# Designing a minibinder against the Doc toxin

The target is the death on curing protein, Doc toxin, from Pseudomonadota.

Target sequence: MIPATPQAGMVLRYSFLWAHEAERGQEEGAKDRPVVVLILMADGEEAVVAPITTVPPEAGAPAIEIPPRVRAHLGLDADQCWISIATINRFVWPGPDLRAVPDRTPATALYGYIPQKLLDAARNSAIAELSKRVPGLIVSRSAK

Starting binder sequence: LKRYKGKKLTPEGERFAILAVLISVQLGIKPSPDVIEQLGKLTDKEQKELQKALASGDKKKIKKAYEEFDKEVKEFLKQ

A model of the two together, with the target as the first chain:
């Protein structure tokens, strides 16, 4: 079950594609993972998402730790996780890359929503990274 | 976005479109196509100044920086 309309702050299960994977010619992510909708584009027809990772970021890496209460609310099993801004994906909603969250009844791609303050922090980190003019941050997903 | 007539968005154009939307939502304003287009023309100095304001997390400083940028865009459009 996929939400009819995207909303910023949604956390979804998604076949996220990292920049290094896209550079190697991959068209699908290696595994499904939670992602956060940072913004909508094209009058709500497109979403821009950042991945959630359990791999601790290196010092200075663009990542925001998800607080324990938010992690618990989302139903994420890991002891720690972060919103990573190292790669973001852009796609037309809903696209072919949304996935069902395991063990949810009824079936859904939606974990839940992050708080506005966390969303603001993630958006501000994305602004900083995009302002650096580093190529390869954005992976645009095809509908096919 | 649809202002790229007959062309797919370049990686640079896509980056600036996303940046413009992010800045606009953080300022509580609706992004305009003119602002999106002009963000792609920022000099390195202007980008660093905007980034510094954004990194502060101070909404008043961010708003002032964006308004100064918007003023510059309007001045250029008068030329």
């Amino acid at each position: 079950m996929i939400p009819a309309t995207p909303q910023a702050g949604m956390v979804l299960r998604y076949s996220f594609l990292w920049a290094h994977e896209a550079e190697r010619g991959q068209e699908e992510g290696a595994k499904d993972r939670p992602v956060v909708v940072l913004i909508l584009m094209a009058d709500g027809e497109e979403a821009v998402v950042a991945p959630i990772t359990t791999v601790p970021p290196e010092a200075g890496a663009p990542a925001i730790e998800i607080p324990p209460r938010v992690r618990a609310h989302l139903g994420l099993d890991a002891d720690q996780c972060w919103i990573s801004i190292a790669t973001i994906n852009r796609f037309v909603w809903p696209g072919p890359d949304l996935r069902a969250v395991p063990d949810r009844t009824p079936a859904t791609a939606l974990y839940g929503y992050i708080p506005q303050k966390l969303l603001d922090a993630a958006r501000n980190s994305a602004i900083a990274e995009l302002s650096k003019r580093v190529p390869g941050l954005i992976v645009s997903r095809s509908a096919k | 976005l649809k202002r790229y007539k007959g062309k797919k968005l370049t990686p640079e154009g896509e980056r600036f479109a996303i940046l413009a939307v992010l800045i606009s939502v953080q300022l509580g304003i609706k992004p305009s196509p003119d602002v999106i287009e002009q963000l792609g023309k920022l000099t390195d100095k202007e980008q660093k100044e905007l980034q510094k304001a954004l990194a502060s997390g101070d909404k008043k400083k961010i708003k002032k920086a964006y308004e100064e940028f918007d003023k510059e865009v309007k001045e250029f459009l008068k030329q």

Every structure and every shift in binding described here is a computed prediction, not a measurement.

1. What does R15Q, in the binder's first helix, do to the starting design? The calculation strongly favors it. Binder Arg15 lies against target Leu130, Arg133 and Ile138, whereas Gln15 keeps the two hydrophobic partners and leaves the arginine. Removing a positive charge from beside another plausibly explains the gain, which comes despite some lost contacts elsewhere. Binder Pro33 also meets target Asp43. This candidate becomes the incumbent, the best design so far and the base for further changes.

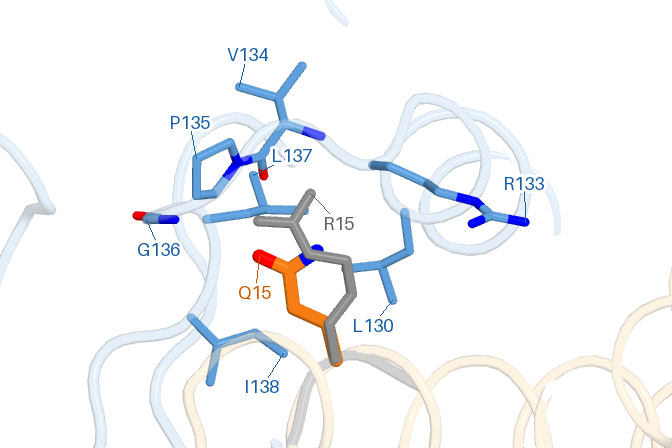
R15Q near target Leu130, Arg133 and Ile138, with the old side chain in gray, the new one in orange and target residues in blue. Here and below, any dashes link polar atoms that lie close in one sampled model; the discussion ignores those that don't recur across predictions.

2. How does I18E+L19Y, also in the first helix, fare? It is expected to reduce affinity sharply. In the incumbent, binder Ile18 rests on target Met41, Val48 and Ile138, and binder Leu19 on target Ile127 and Leu130. The candidate cannot be placed reliably, so its contacts are unknown. Burying a carboxylate among hydrophobic groups is probably costly, but the larger tyrosine may share the blame.

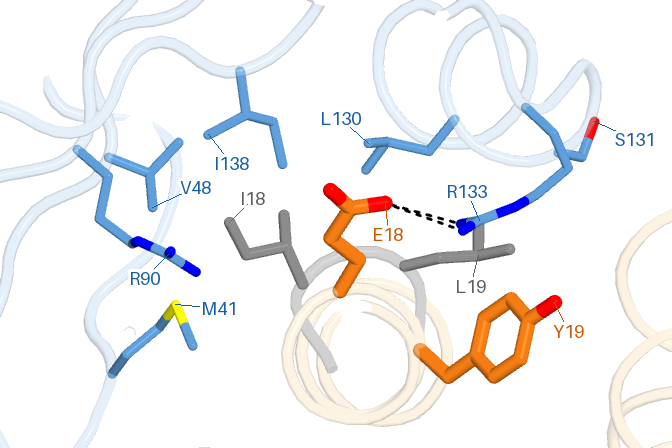
I18E+L19Y among target residues including Met41, Val48, Leu130 and Ile138.

3. What follows from putting two rings into the first helix with Q15H+Q26Y? The pair is strongly disfavored by the calculation. Binder His15 hydrogen-bonds to the backbone of target Leu130 and touches Arg133, but gives up Ile138. Binder Tyr26 leans on target Asn124 and Ile127 without the glutamine's hydrogen bonds to Asp120, Arg123 and Asn124. Losing that polar network is a likely cost, although the two changes are not separated here.

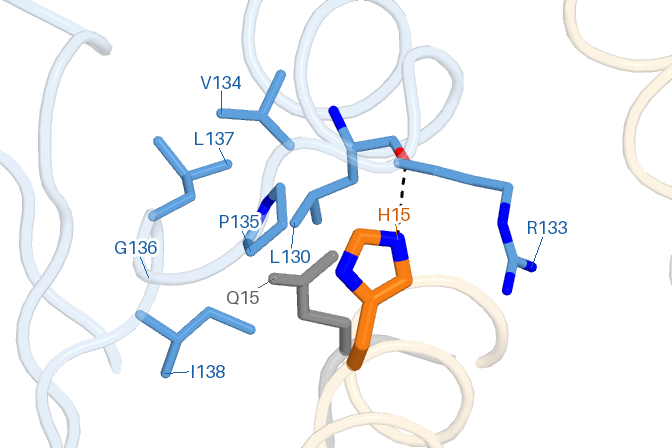
Q15H beside target Leu130, Arg133 and Ile138.

4. How does the first helix take L22F? A large drop in affinity is predicted. Binder Leu22 sits among target Ile39, Arg123, Ala126 and Ile127. Phenylalanine keeps these and also reaches target Leu38, Val48 and Leu130, while binder Ile18 loses its own contact with Val48. A longer roll of neighbors need not mean a better fit: the ring may crowd a space that leucine already fills well.

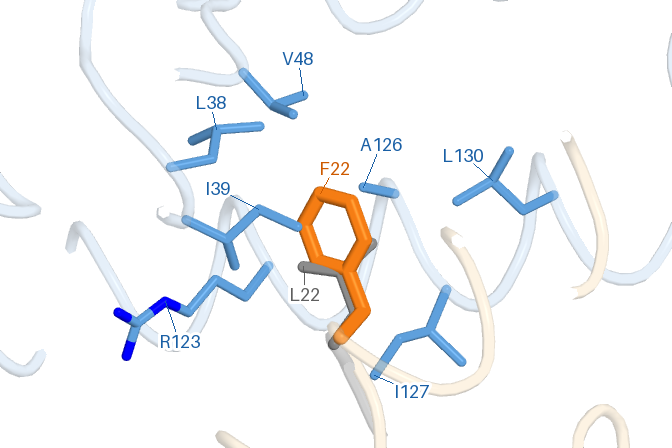
L22F surrounded by target Leu38, Ile39, Val48, Arg123, Ala126, Ile127 and Leu130.

5. What is the effect of P33N, in the binder's second helix? Predicted affinity is essentially unchanged. Binder Pro33 touches target Asp43, and asparagine preserves that contact while adding a hydrogen bond. A bond to this loop residue may do little more than replace bonds to water. The incumbent keeps its proline.

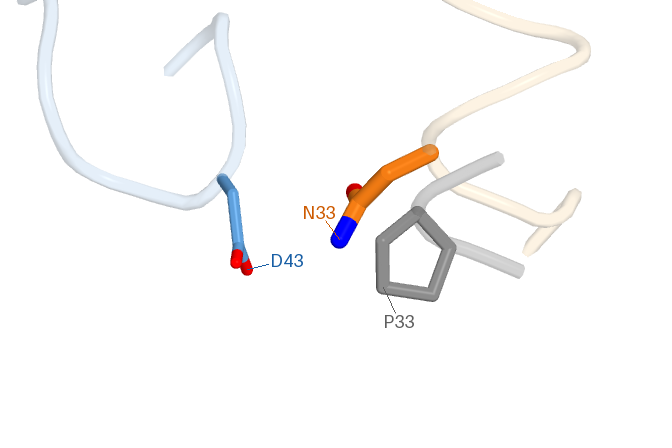
P33N next to target Asp43.

6. Back in the first helix, what comes of I18W? The calculation weighs heavily against it. Binder Ile18 fits between target Met41, Val48 and Ile138, and with tryptophan there no dependable bound arrangement emerges. Both side chains are hydrophobic, so the likely trouble is the size and shape of the indole ring.

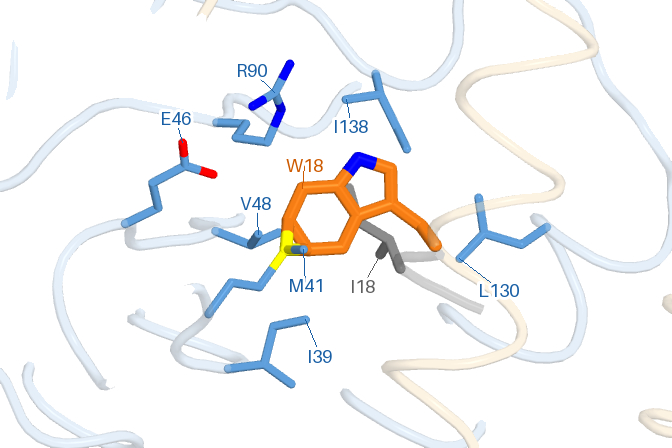
I18W with nearby target residues including Met41, Val48, Arg90 and Ile138.

7. How does I18V+L22K compare with the incumbent? It is expected to reduce affinity greatly. The modelled complex is too uncertain to show new contacts. Valine would shorten the binder's reach toward target Met41, Val48 and Ile138, and lysine would bring a positive charge between target Ile39 and Ile127, close to Arg123. Either could hurt, and their shares cannot be told apart.

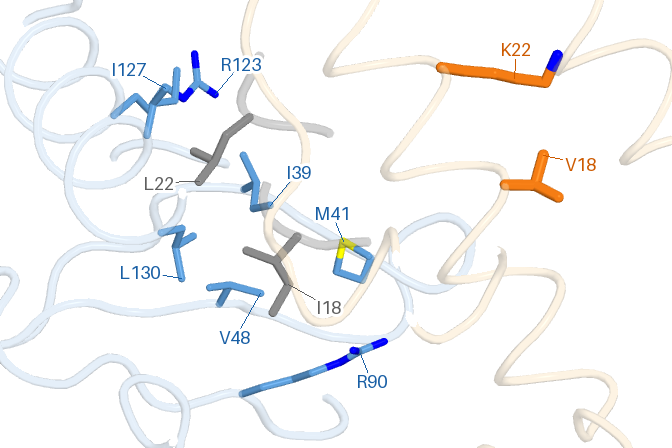
I18V+L22K laid onto the earlier design's pose, near target Ile39, Val48, Arg123 and Ile127.

8. What happens when I23V shortens a side chain in the first helix? The calculation is indifferent, and the incumbent stays. Binder Val23 touches target Ile127 just as isoleucine does, which suggests that the extra carbon adds little. Elsewhere, binder Gln47 gains a hydrogen bond to target Arg133, while binder Pro33 parts from target Asp43.

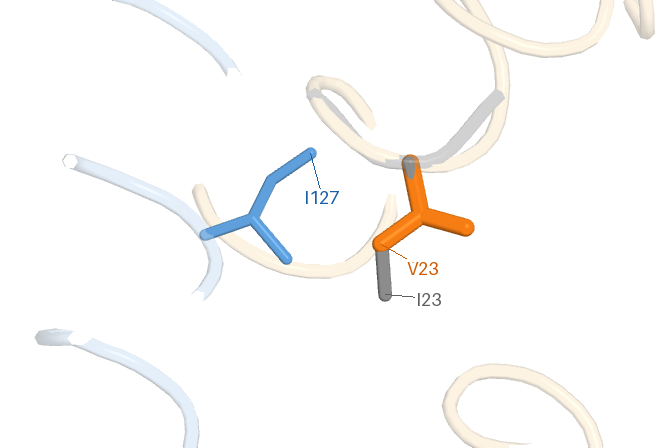
I23V beside target Ile127.

9. Where does Q26D, late in the first helix, leave the design? It is disfavored by the calculation. Binder Gln26 hydrogen-bonds to target Asp120, Arg123 and Asn124 and lies along Ile127, but aspartate only grazes Asn124. It is probably too short for the site, and it lacks the amide's ability to donate hydrogen bonds. Gains elsewhere, including a salt bridge from binder Asp44 to target Arg133, do not compensate.

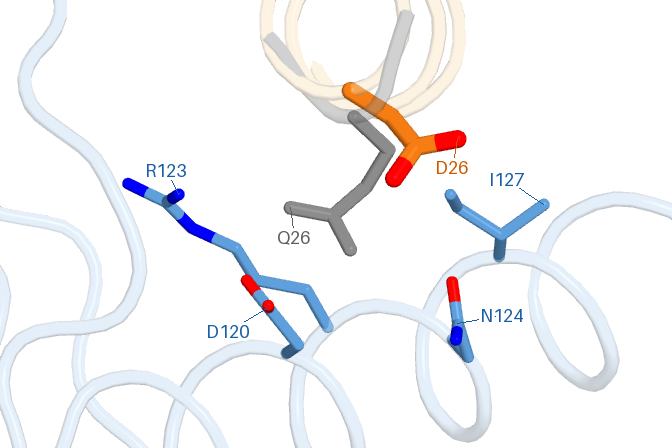
Q26D with target Asp120, Arg123, Asn124 and Ile127.

10. What does I23L+P33K, spanning the first two helices, bring? Affinity is expected to fall. Binder Leu23 still meets target Ile127, and binder Lys33 trades target Asp43 for contact with Ala42 and a salt bridge to Glu45. Meanwhile, binder Gln26 loses its hold on target Arg123. That loss may outweigh the new ion pair, though it cannot be assigned to either change.

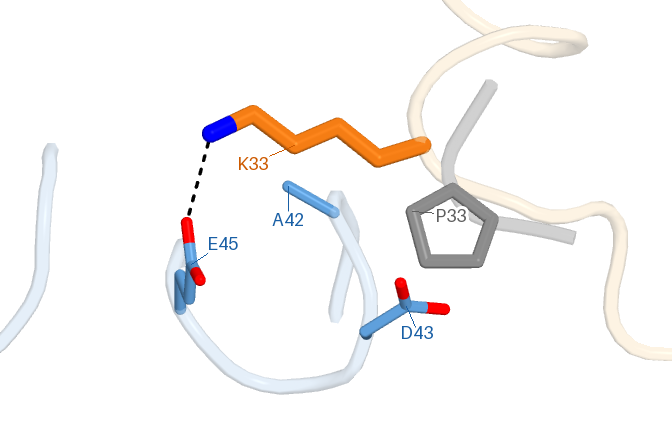
P33K near target Ala42, Asp43 and Glu45, with the old binder laid onto the new pose.

11. How is Q15L+L22F judged? The calculation strongly disfavors it. Binder Leu15 contacts target Leu130, Arg133 and Ile138, while binder Phe22 again spreads onto target Val48 as binder Ile18 loses it. The hydrogen bond from binder Glu14 to target Ser140 also disappears. L22F alone does much the same damage, so this shows only that leucine at binder position 15 fails to rescue it.

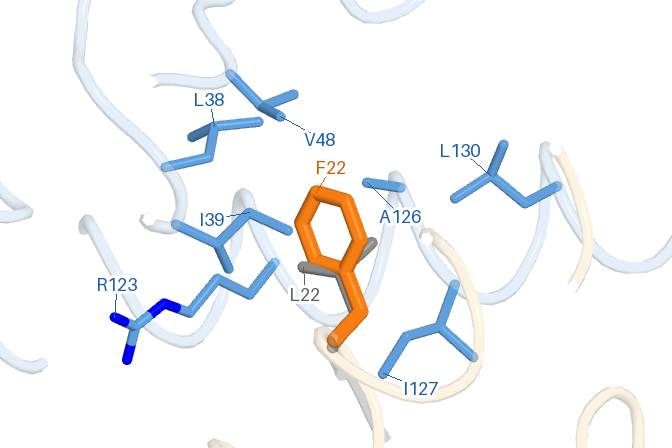
L22F amid target residues including Ile39, Val48, Ile127 and Leu130.

12. What of the aromatic pair L22W+Q26F? A steep loss of affinity is predicted, and no trustworthy placement on the target is found. By inference, tryptophan overfills the space that binder Leu22 occupies between target Ile39 and Ile127, while phenylalanine cannot supply the hydrogen bonds of binder Gln26. The incumbent still carries only R15Q.

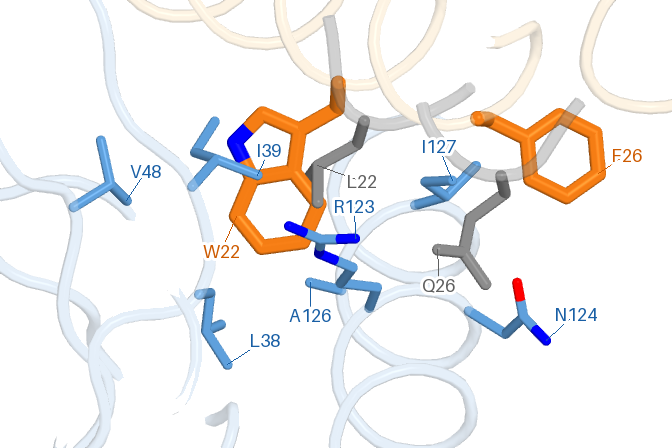
L22W+Q26F near target Ile39, Arg123, Asn124 and Ile127.

13. What results from making the first helix more polar with A17Q+V21T? The pair is expected to enhance affinity. Binder Ala17 hardly reaches target Met41, whereas Gln17 lies against it and hydrogen-bonds to target Arg90. Binder Thr21, similar in shape to valine, retains target Ile39 and Met41. Binder Gln15 also gains a bond to the backbone of target Leu137. The longer reach of Gln17 is an appealing explanation, but neither change is tested alone. Both join the incumbent.

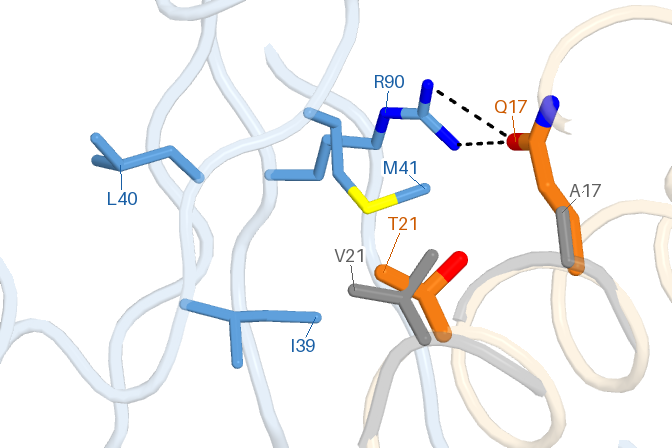
A17Q+V21T with target Ile39, Leu40, Met41 and Arg90.

14. How does Q47E, in the binder's third helix, turn out? It is heavily disfavored by the calculation. The hydrogen bond from binder Gln47 to target Arg133 becomes a salt bridge, which looks attractive in isolation. However, binder Arg3 now lies near that same positive residue, and binder Glu14 loses target Arg90, Ile138 and Ser140. These wider disturbances seem to cost more than the ion pair returns.

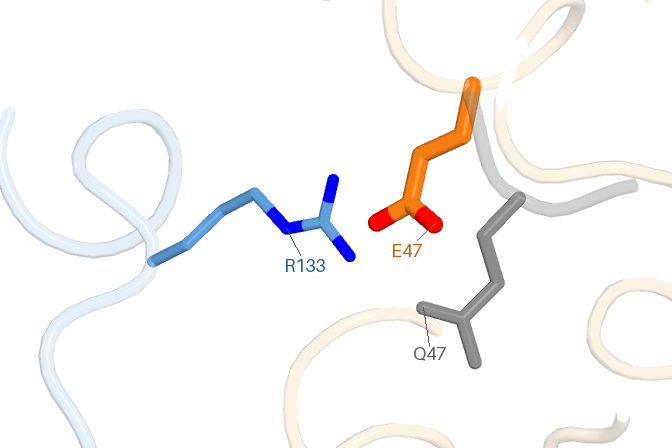
Q47E beside target Arg133.

15. What does S56T+L77K do from a binder loop and the fourth helix? It is expected to reduce affinity. Neither position contacts the target consistently, before or after. Elsewhere, binder Gln51 picks up target Ile127 and Ser131, while binder Glu14, Pro33 and Gln47 lose target Ile138, Asp43 and Arg133, respectively. The contacts offer no clear explanation, though replacing a leucine with lysine might unsettle the binder's own fold.

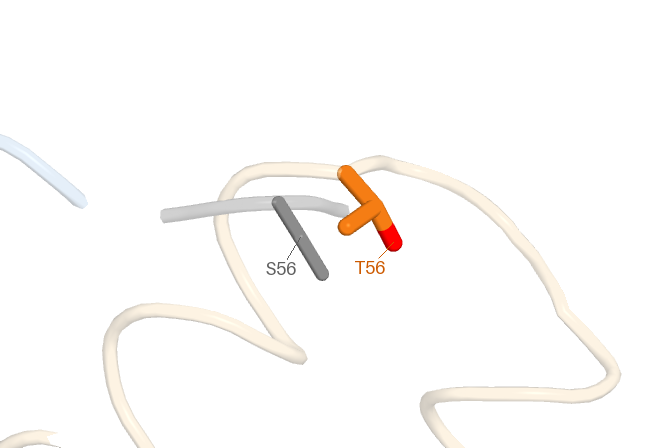
S56T with the old binder laid onto the new pose and no target residue close enough to draw.

16. And L27F+A55S, in the first and third helices? The calculation favors this candidate. Binder Phe27, like the leucine before it, has no lasting contact with the target, and binder Ser55 merely brushes target Ser131. Binder Ile18 even loses target Met41 and Leu130, so the contacts do not account for the gain. A subtle adjustment of the binder's helices is one possibility. Both changes are carried into the new incumbent.

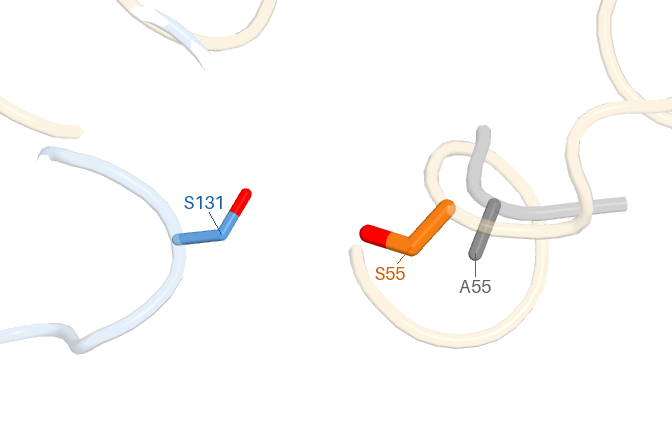
A55S next to target Ser131.

17. What is the verdict on I18L+Q51T, in those same two helices? Predicted affinity declines. Binder Leu18 keeps target Val48 and Ile138 and adds Leu130, but binder Thr51 loses the glutamine's hydrogen bonds to target Arg133 and the Ser131 backbone. The salt bridge from binder Glu14 to target Arg90 goes too. Threonine is probably too short to bridge the gap, although leucine's different branching may also contribute.

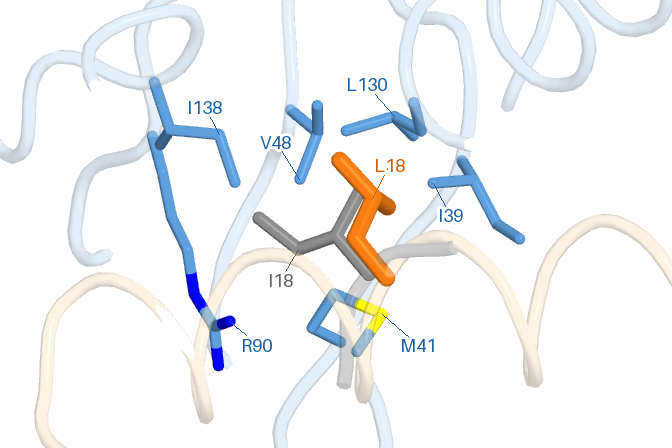
I18L among target residues including Met41, Val48, Leu130 and Ile138.

18. How does the first helix respond to E14F+T21M? The pair is disfavored by the calculation. Binder Glu14 forms a salt bridge with target Arg90, hydrogen-bonds to Ser140 and touches Ile138, whereas phenylalanine only rests against Arg90. Binder Met21 keeps target Ile39 and Met41, but binder Gln17 loses Met41 and binder Gln26 loses target Arg123. The missing polar bonds are a likely cause, with crowding by methionine another.

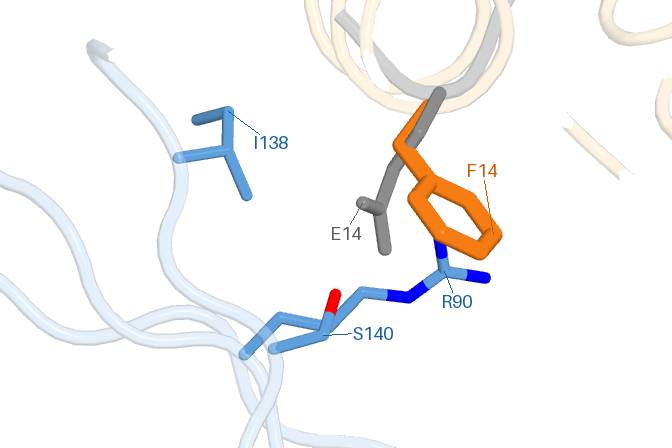
E14F with target Arg90, Ile138 and Ser140.

19. What does lengthening a first-helix side chain with V25I do? Expected affinity stays about level. Binder Val25 only skims target Ile39 and Arg123, and isoleucine settles more fully against Ile39. That added contact appears too minor to matter, and the change is not kept.

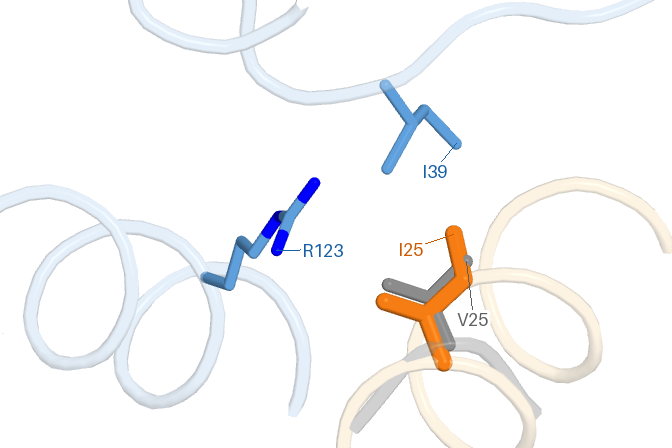
V25I near target Ile39 and Arg123.

The best design overall is candidate 16, which carries R15Q+A17Q+V21T+L27F+A55S. The calculation strongly favors it over the start and models its interface with confidence.

Final binder sequence: LKRYKGKKLTPEGEQFQILATLISVQFGIKPSPDVIEQLGKLTDKEQKELQKALSSGDKKKIKKAYEEFDKEVKEFLKQ

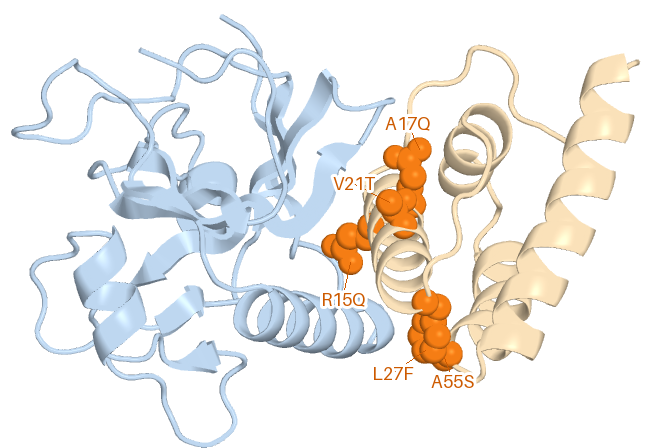
The whole final complex, with the target in pale blue, the binder in pale orange and side chains that differ from the start as orange spheres.

Against Doc, the predictions favor a helix that presents medium-sized aliphatic side chains to the target's hydrophobic surface. Binder Ile18 covers target Val48 and Ile138, binder Leu19 meets target Ile127 and Leu130, and binder Leu22 fits among target Ile39, Ala126 and Ile127. Nearby there is some freedom, since binder positions 23 and 25 each accept valine or isoleucine.

Around that center, the predictions favor polar side chains long enough to reach their partners. Binder Glu14 pairs with target Arg90 and Ser140, and binder Gln26 with target Arg123 and Asn124. Neutral glutamine in place of arginine at binder position 15 gives the clearest single gain, and in the final model it bonds to the backbone of the target loop at Val134, Gly136 and Leu137. From the third helix, binder Asp44, Gln47 and Gln51 engage target Arg133. Binder Gln17 with Thr21, and Phe27 with Ser55, are supported only as pairs.

The predictions argue against aromatic bulk at binder positions 18 and 22, aspartate at 26 and glutamate at 47. Less directly, the paired changes warn against putting charge in the hydrophobic center or giving up the hydrogen bonds of binder positions 14, 26 and 51. A new contact or salt bridge is not enough on its own to raise predicted affinity, especially when established interactions are lost along the way.